Mutational analysis of a nanobody designed against a TrmB-domain protein

The target was a protein from TACK group archaea containing the N-terminal domain of the transcription regulator TrmB; the sequence used may represent a single domain.

Target sequence: MAKAANIKRKIQEEELLQILKEKGPLTRTELMEITGVPRTTLYDKLVKLILKGKVRKVPVKGNGRGRPKVYYEVVS

The binder was a nanobody (VHH), numbered sequentially along its chain rather than by an antibody scheme.

Starting design: QVQLQESGGGLVQAGGSLRLSCVASGRIDSYHLMVWFRQAPGKERKFVAAIDDDMTAYAESVKGRFTISRDNAKNTVHLQMNSLKPEDTAVYYCHSEDFLTRRAYWGKGTQVTVSS

In silico complex, binder last:
């Protein structure tokens, strides 16, 4: 099986926004699982949506020493 | 509450390097997105790079040449700019977004001029 054929799935900002509208709030990991898009490509699109005011990053304090969970959601 | 001050701009030859700094007067923590924007004369302000607790992001035009970094102990964000081109000429603005309070802050900007 050729890994190179599957390395870079691209996603449009509008497609990502629609996924968050239908299934959000979602973590970055959940977004990666749903979309198949690499983490860095997803973050590039999420930052643009955040800066446009269409999406917000919502940190949720976790228990103990772990990194807080962060969700992404559509701004209503 | 948060005041941002950029420094490190100046005149540089094409192919050269500059390092910008943005010092925050208030607390910058894991709930802040720190962003560099730039605005060339007569053009709209454009995204350059962003950093938060989790990851970094870059505009396609600067990937591989610019590196954003953060020093939380000093409340400072840096932009290392290598292989500069005349097209990078702009006023560079530091921007902060607080995910908890939803407040946003802008610096006054620092001029970068890249001559050919």
């Amino acid at each position: 099986m050729a890994k190179a054929a599957n390395i870079k799935r691209k996603i449009q900002e509008e497609e990502l926004l629609q996924i968050l509208k239908e299934k959000g709030p979602l973590t970055r990991t959940e977004l990666m699982e749903i979309t198949g898009v690499p983490r860095t490509t997803l973050y590039d699109k999420l930052v643009k949506l955040i800066l446009k005011g269409k999406v917000r990053k919502v940190p949720v304090k976790g228990n103990g020493r772990g990194r807080p969970k962060v969700y992404y959601e559509v701004v209503s | 509450q948060v005041q941002l001050q950029e420094s490190g701009g100046g005149l540089v030859q094409a192919g050269g390097s500059l390092r910008l700094s943005c010092v925050a007067s208030g607390r910058i923590d894991s709930y802040h997105l720190m962003v560099w924007f730039r605005q060339a004369p007569g053009k709209e302000r454009k995204f350059v790079a962003a950093i938060d607790d989790d990851m970094t992001a870059y505009a396609e035009s600067v990937k591989g040449r610019f590196t954003i970094s953060r020093d939380n102990a000093k409340n400072t964000v840096h932009l290392q700019m290598n292989s500069l081109k005349p097209e990078d000429t702009a006023v560079y603005y530091c921007h902060s977004e607080d995910f908890l309070t939803r407040r946003a802050y802008w610096g006054k900007g620092t001029q970068v001029t890249v001559s050919s």

The site on the target combined a helical surface, including Arg28, Tyr43, Asp44, Val47, Ile50 and Leu51, with strands carrying Arg56, Lys57, Pro59, Val70 and Tyr72. All structures and binding effects described here, however plausible, are computed predictions and were not measured. Each trial was built on and compared with the baseline, the best design up to that point.

Trial 1. Tyr31 to Phe, in CDR1, was flagged as probably making little difference to predicted affinity. Without its hydroxyl, the ring lay against target Pro68 instead of Pro59, while the binder's Phe99 and Leu100 reached target Val70 and Pro59, respectively. These exchanges of nonpolar contact apparently balanced out, and the baseline was retained.

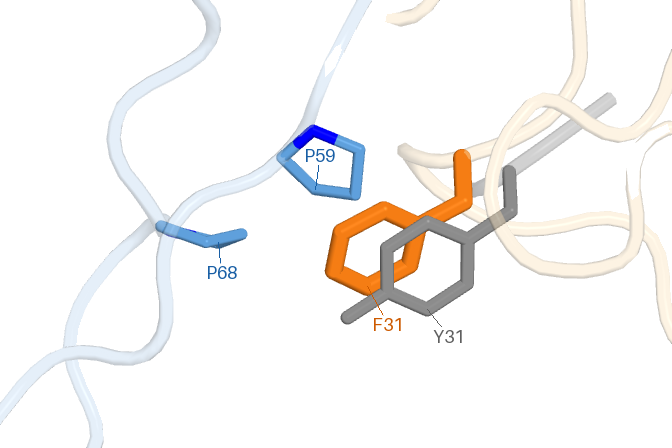
Tyr31 to Phe beside target Pro59 and Pro68, with the old side chain in gray, the new one in orange and target residues in blue. These views use one predicted model apiece and draw its polar contacts as dashes; the text goes by what most predictions agree on, which may be fewer bonds.

Trial 2. For His32 to Phe, also in CDR1, the predicted binding was essentially unchanged relative to the baseline. Neither ring made a consistent contact with the target, so the added hydrophobicity probably had nothing to act on. His32 was kept.

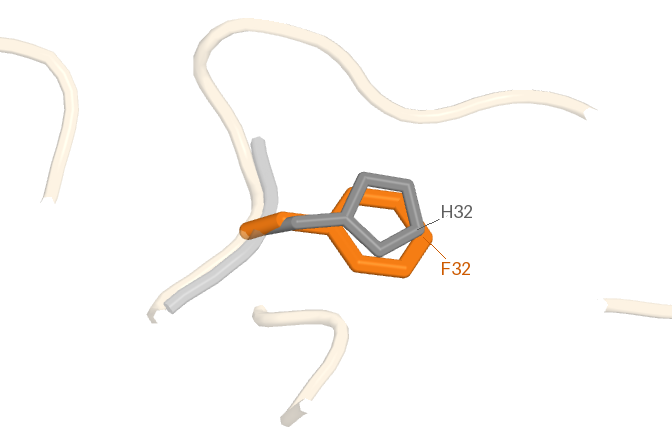
His32 to Phe, with no target residue close enough to be drawn.

Trial 3. With Ala57 to Ser introduced in CDR2, the predicted affinity rose. Alanine had rested against target Tyr43 and Val47; serine kept the Tyr43 contact and traded Val47 for Asp44, to which it formed a hydrogen bond. The binder's Leu100 also reached target Pro59. A small hydroxyl-bearing side chain suits a neighboring carboxylate, which plausibly explained the gain. This design became the baseline.

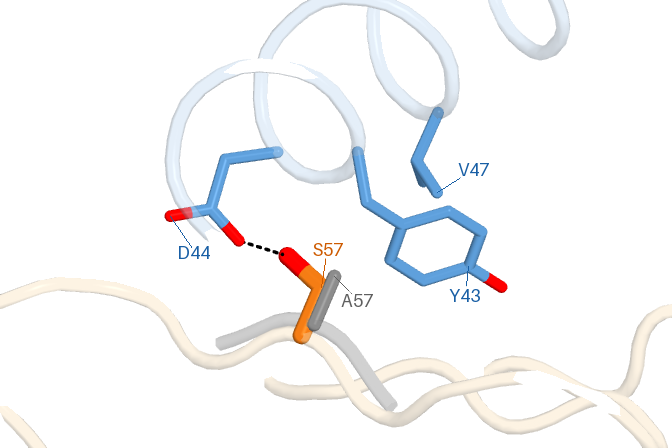
Ala57 to Ser, with target Tyr43, Asp44 and Val47.

Trial 4. Tyr31 to Phe, repeated on the new baseline, registered as roughly neutral for predicted affinity. Both rings contacted target Pro59 and Pro68, suggesting that the hydroxyl added little to this aromatic packing. The mutation was not carried forward.

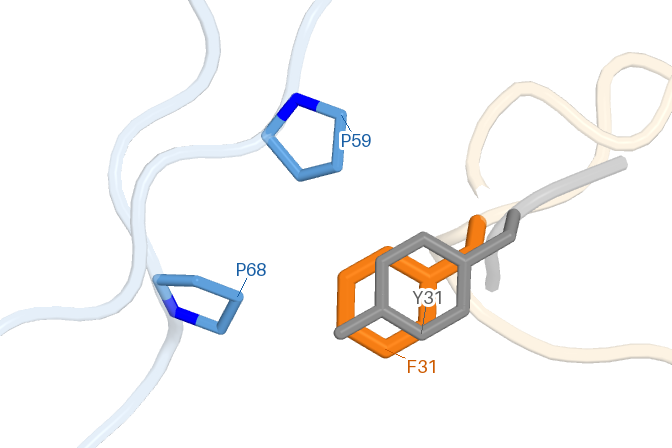
Tyr31 to Phe, with target Pro59 and Pro68.

Trial 5. For Leu33 to Ala, in CDR1, the modelled binding was greatly weakened relative to the baseline. Leucine had only grazed target Tyr43, Ile50 and Leu51, yet with alanine the binder could not be placed reliably. Such light contacts did not explain the size of the loss; the larger side chain may have filled space over the hydrophobic helix face or supported the binder's loops. Leu33 was retained.

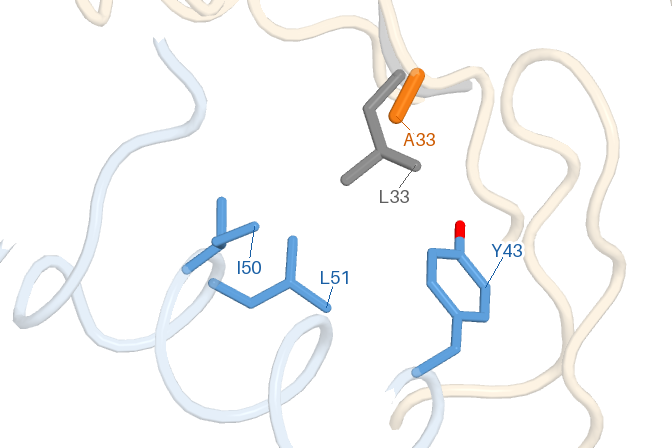
Leu33 to Ala, with target Tyr43, Ile50 and Leu51.

Trial 6. With Arg102 to Tyr introduced in CDR3, the predicted affinity held about steady. The arginine had lain against target Arg56, placing two positive charges close together. Tyrosine kept the contact without the charge, so any repulsion was probably minor or offset. The baseline stood.

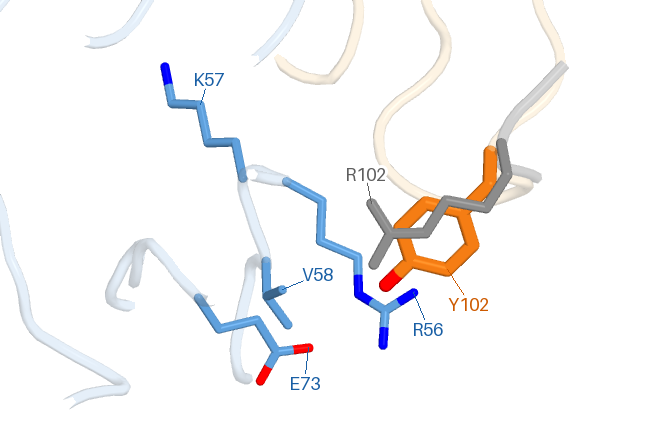
Arg102 to Tyr, with target Arg56, Lys57, Val58 and Glu73.

Trial 7. Met55 to Gly, in CDR2, was flagged as a gain in predicted affinity. Methionine had leaned on target Arg39, Thr40 and Tyr43, whereas glycine made a backbone hydrogen bond to Tyr43. The neighboring binder residue, Asp54, gained contact with target Tyr43 and exchanged its salt bridge to target Arg28 for a hydrogen bond from its own backbone. The binder's Leu33 met target Leu51, while its Tyr31 and Leu100 lost their contacts with target Pro68 and Pro59, respectively. Removing the side chain probably let the CDR2 backbone settle closer to the target. This design became the baseline.

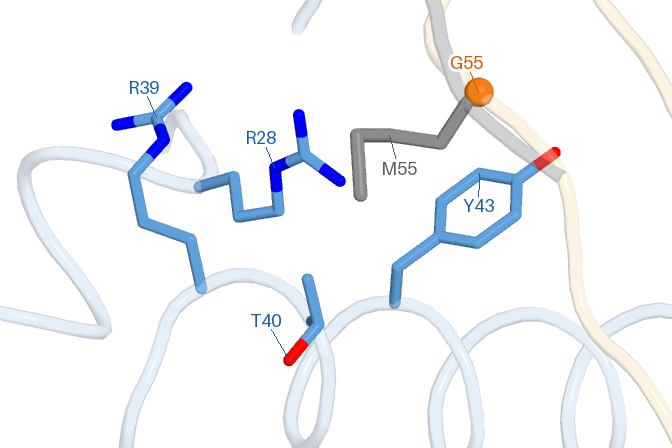
Met55 to Gly, with target Arg28, Arg39, Thr40 and Tyr43.

Trial 8. For Ala50 to Val, in CDR2, the computed binding was about the same as the baseline's. Valine turned a marginal contact with target Val47 into firm packing. The binder's Leu33 also reached that residue, its Phe99 reached target Pro59, and its Arg102 hydrogen-bonded to the backbone of target Lys57. However, the binder's Phe47 and Glu97 lost target Val47 and Leu51, respectively. Packing seemed redistributed rather than improved, and Ala50 was kept.

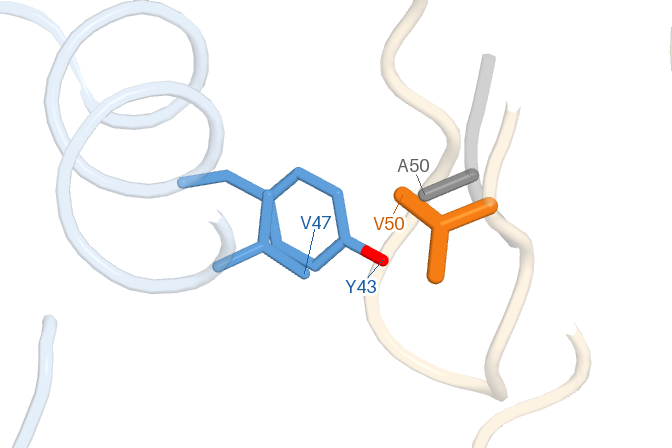
Ala50 to Val, with target Tyr43 and Val47.

Trial 9. With Leu33 to Met and Asp54 to Glu introduced together, the predicted affinity rose. Leucine had contacted only target Leu51, whereas the longer, flexible methionine spanned Val47, Ile50 and Leu51. Glutamate formed a salt bridge with target Arg28 in place of aspartate's bridge to Lys57, added contact with Val70, and preserved the Tyr43 contact and the hydrogen bonds to Arg28 and Tyr72. The binder's Ser57 also regained target Val47. Extra reach may have helped at either position, but the two effects were not separated. Both mutations entered the baseline.

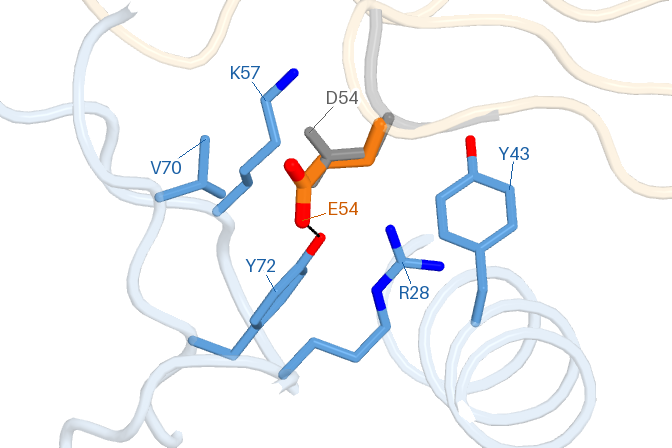
Asp54 to Glu, with target Arg28, Tyr43, Lys57, Val70 and Tyr72.

Trial 10. Gly55 to Val combined with Phe99 to Met, in CDR3, was flagged as a large loss of predicted affinity. Valine lay against target Arg28 and Tyr43 without glycine's backbone hydrogen bond, and the binder's Glu54 lost its Tyr43 contact and its hydrogen bonds to target Arg28 and Tyr72. Methionine kept phenylalanine's contact with target Lys57 but not with Ile50. New contacts from the binder's Tyr31 and Ala50 evidently did not compensate. Either mutation could have been responsible, and neither was kept.

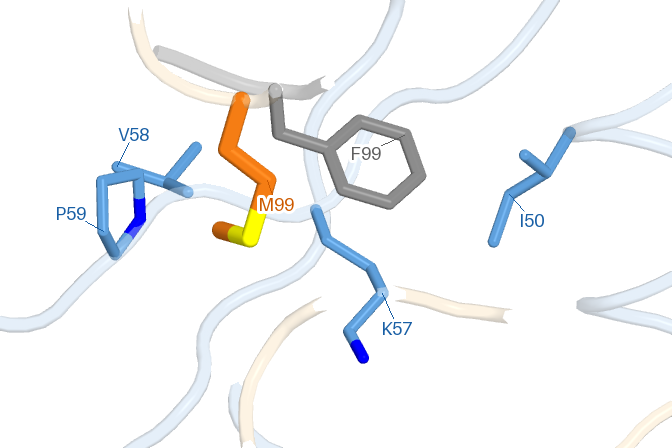
Phe99 to Met, with target Ile50, Lys57, Val58 and Pro59.

Trial 11. For Asp52 to Tyr, in CDR2, the predicted binding was far weaker than the baseline's. Aspartate had packed against and hydrogen-bonded to target Tyr43 while forming a salt bridge with target Lys57. With tyrosine, no dependable binding position emerged. A bulky, neutral ring could not supply the charge pairing and probably crowded the site. Asp52 was retained.

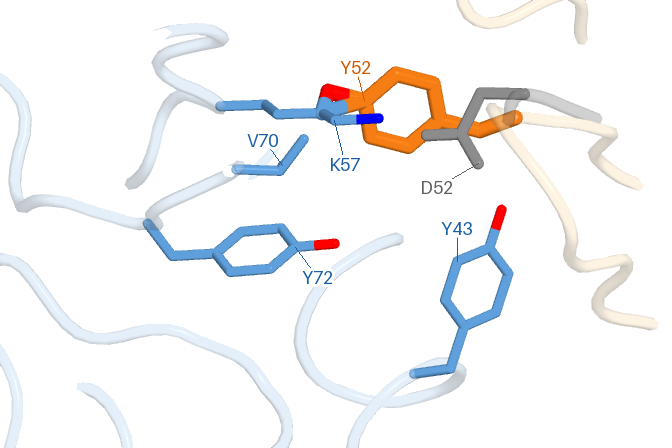
Asp52 to Tyr, with target Tyr43, Lys57, Val70 and Tyr72.

Trial 12. With Phe99 to Glu introduced, the predicted affinity fell sharply. Phenylalanine had rested on target Ile50 and Lys57. Glutamate formed a salt bridge with Lys57 but gave up Ile50, and the binder shifted on the target. The ion pair apparently could not replace the ring's nonpolar packing, and the baseline stood.

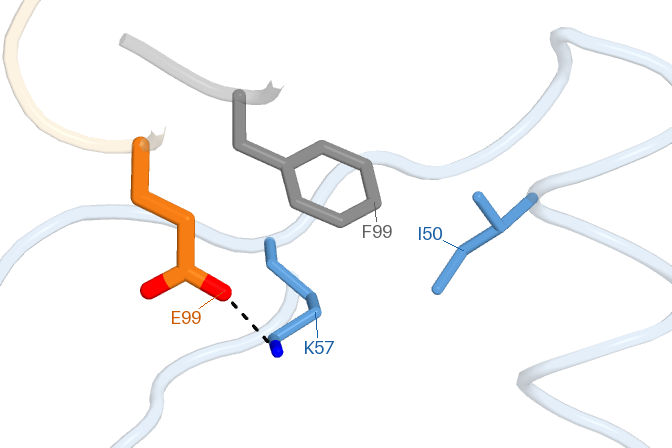
Phe99 to Glu, with target Ile50 and Lys57.

Trial 13. Ser57 to Tyr together with Arg102 to Gln registered as a large drop in predicted affinity. Tyrosine covered target Tyr43, Asp44 and Val47 and extended to Lys48, but lacked serine's hydrogen bond to Asp44. Glutamine removed the positive charge near target Arg56 and only brushed Arg56 and Lys57. The binder's Glu54 lost its backbone hydrogen bond to target Arg28, and its Phe99 traded target Ile50 for Pro59. Since position 102 had tolerated tyrosine, bulk at 57 was the likelier cause, although it was not tested alone. Both mutations were discarded.

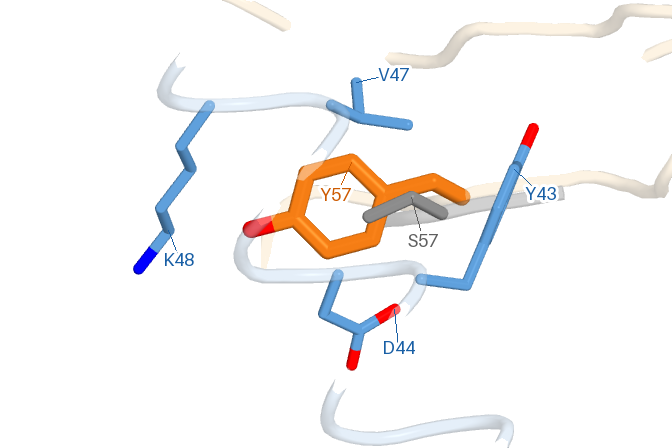
Ser57 to Tyr, with target Tyr43, Asp44, Val47 and Lys48.

Trial 14. For Gly55 to Leu paired with Arg102 to Met, the modelled binding was much weaker than the baseline's. Leucine contacted target Arg28, Arg39 and Tyr43 at the expense of glycine's backbone hydrogen bond. The binder's Glu54 lost its Tyr43 contact and both its salt bridge and hydrogen bond to target Arg28. Methionine lay against target Arg56 without a competing charge. The pattern pointed toward position 55 without isolating it, and neither mutation was kept.

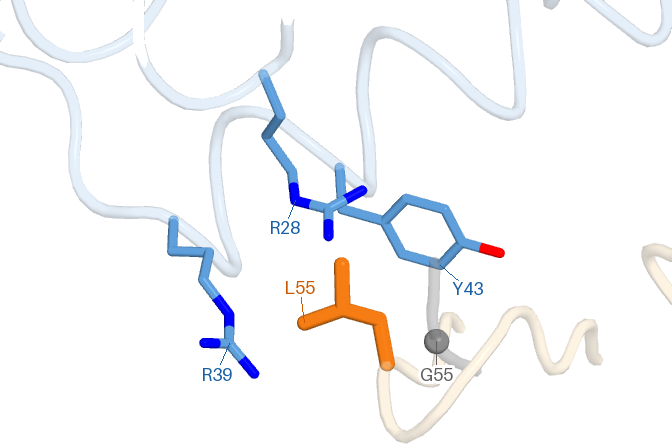
Gly55 to Leu, with target Arg28, Arg39 and Tyr43.

Trial 15. With Gly55 to Phe introduced alone, the predicted affinity fell steeply. The ring contacted target Arg28, Arg39 and Tyr43, but the backbone hydrogen bonds from binder positions 55 and 54 disappeared. The binder's Ser57 and Phe99 also lost target Val47 and Ile50, respectively. This single mutation supported the inference that a side chain at 55 held CDR2 away from its polar partners. Gly55 was retained.

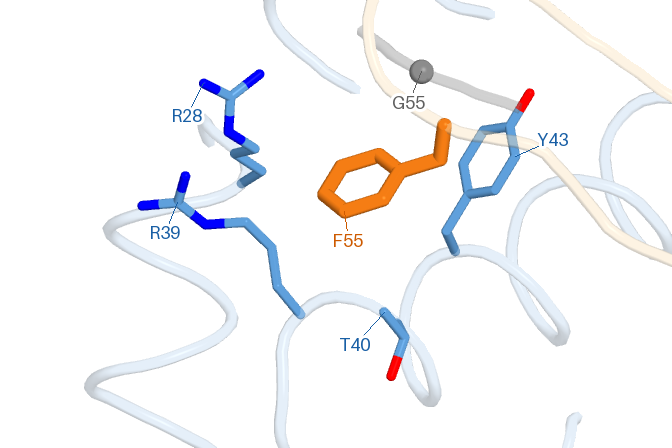
Gly55 to Phe, with target Arg28, Arg39, Thr40 and Tyr43.

Trial 16. Tyr31 to Phe, applied to the current baseline, was flagged as making little difference to predicted affinity. Either ring rested on target Pro59, again suggesting that the hydroxyl was dispensable. The baseline was unchanged.

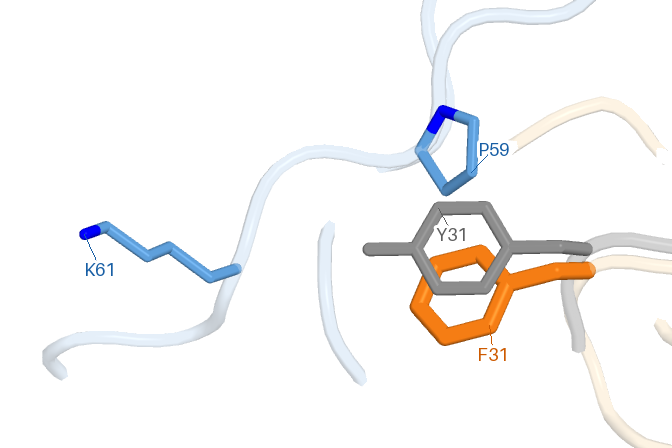
Tyr31 to Phe, with target Pro59 and Lys61.

The best design overall was that of trial 9, carrying Leu33 to Met, Asp54 to Glu, Met55 to Gly and Ala57 to Ser. Its predicted binding was far better than that of the starting design, and its interface was modelled with confidence.

Final design: QVQLQESGGGLVQAGGSLRLSCVASGRIDSYHMMVWFRQAPGKERKFVAAIDDEGTSYAESVKGRFTISRDNAKNTVHLQMNSLKPEDTAVYYCHSEDFLTRRAYWGKGTQVTVSS

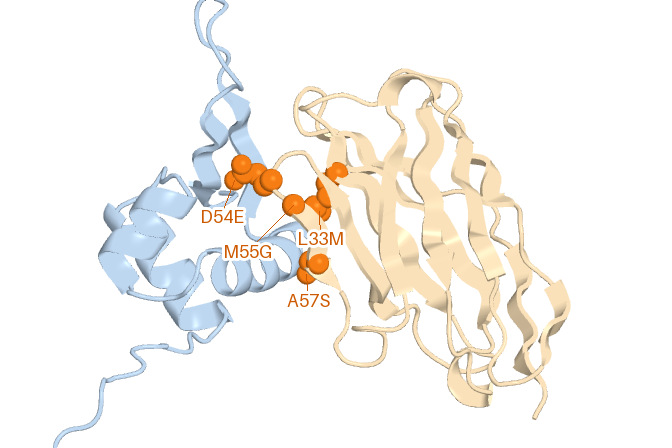
The final complex, with the target in pale blue, the binder in pale orange and the side chains that differ from the start as orange spheres.

Against this target, the predictions favored a close-fitting, polar CDR2. On the binder, this meant a short acid at 52 for target Tyr43 and Lys57, an acid at 54 for target Arg28 and Tyr72, glycine at 55 for a backbone hydrogen bond to target Tyr43, and a small hydrogen-bond donor at 57 for target Asp44. They also favored nonpolar cover for target Val47, Ile50 and Leu51, supplied by a long aliphatic side chain at binder position 33 and an aromatic ring at 99, alongside the binder's unvaried Val35, Phe37 and Phe47. Binder positions 31, 32, 50 and 102 tolerated the single mutations tried without a clear gain.

The predictions argued against shortening position 33 to alanine, putting an acid at 99, or adding bulk at 52, 55 and probably 57. Extra side-chain contacts were a poor exchange wherever they came at the cost of the CDR2 hydrogen bonds.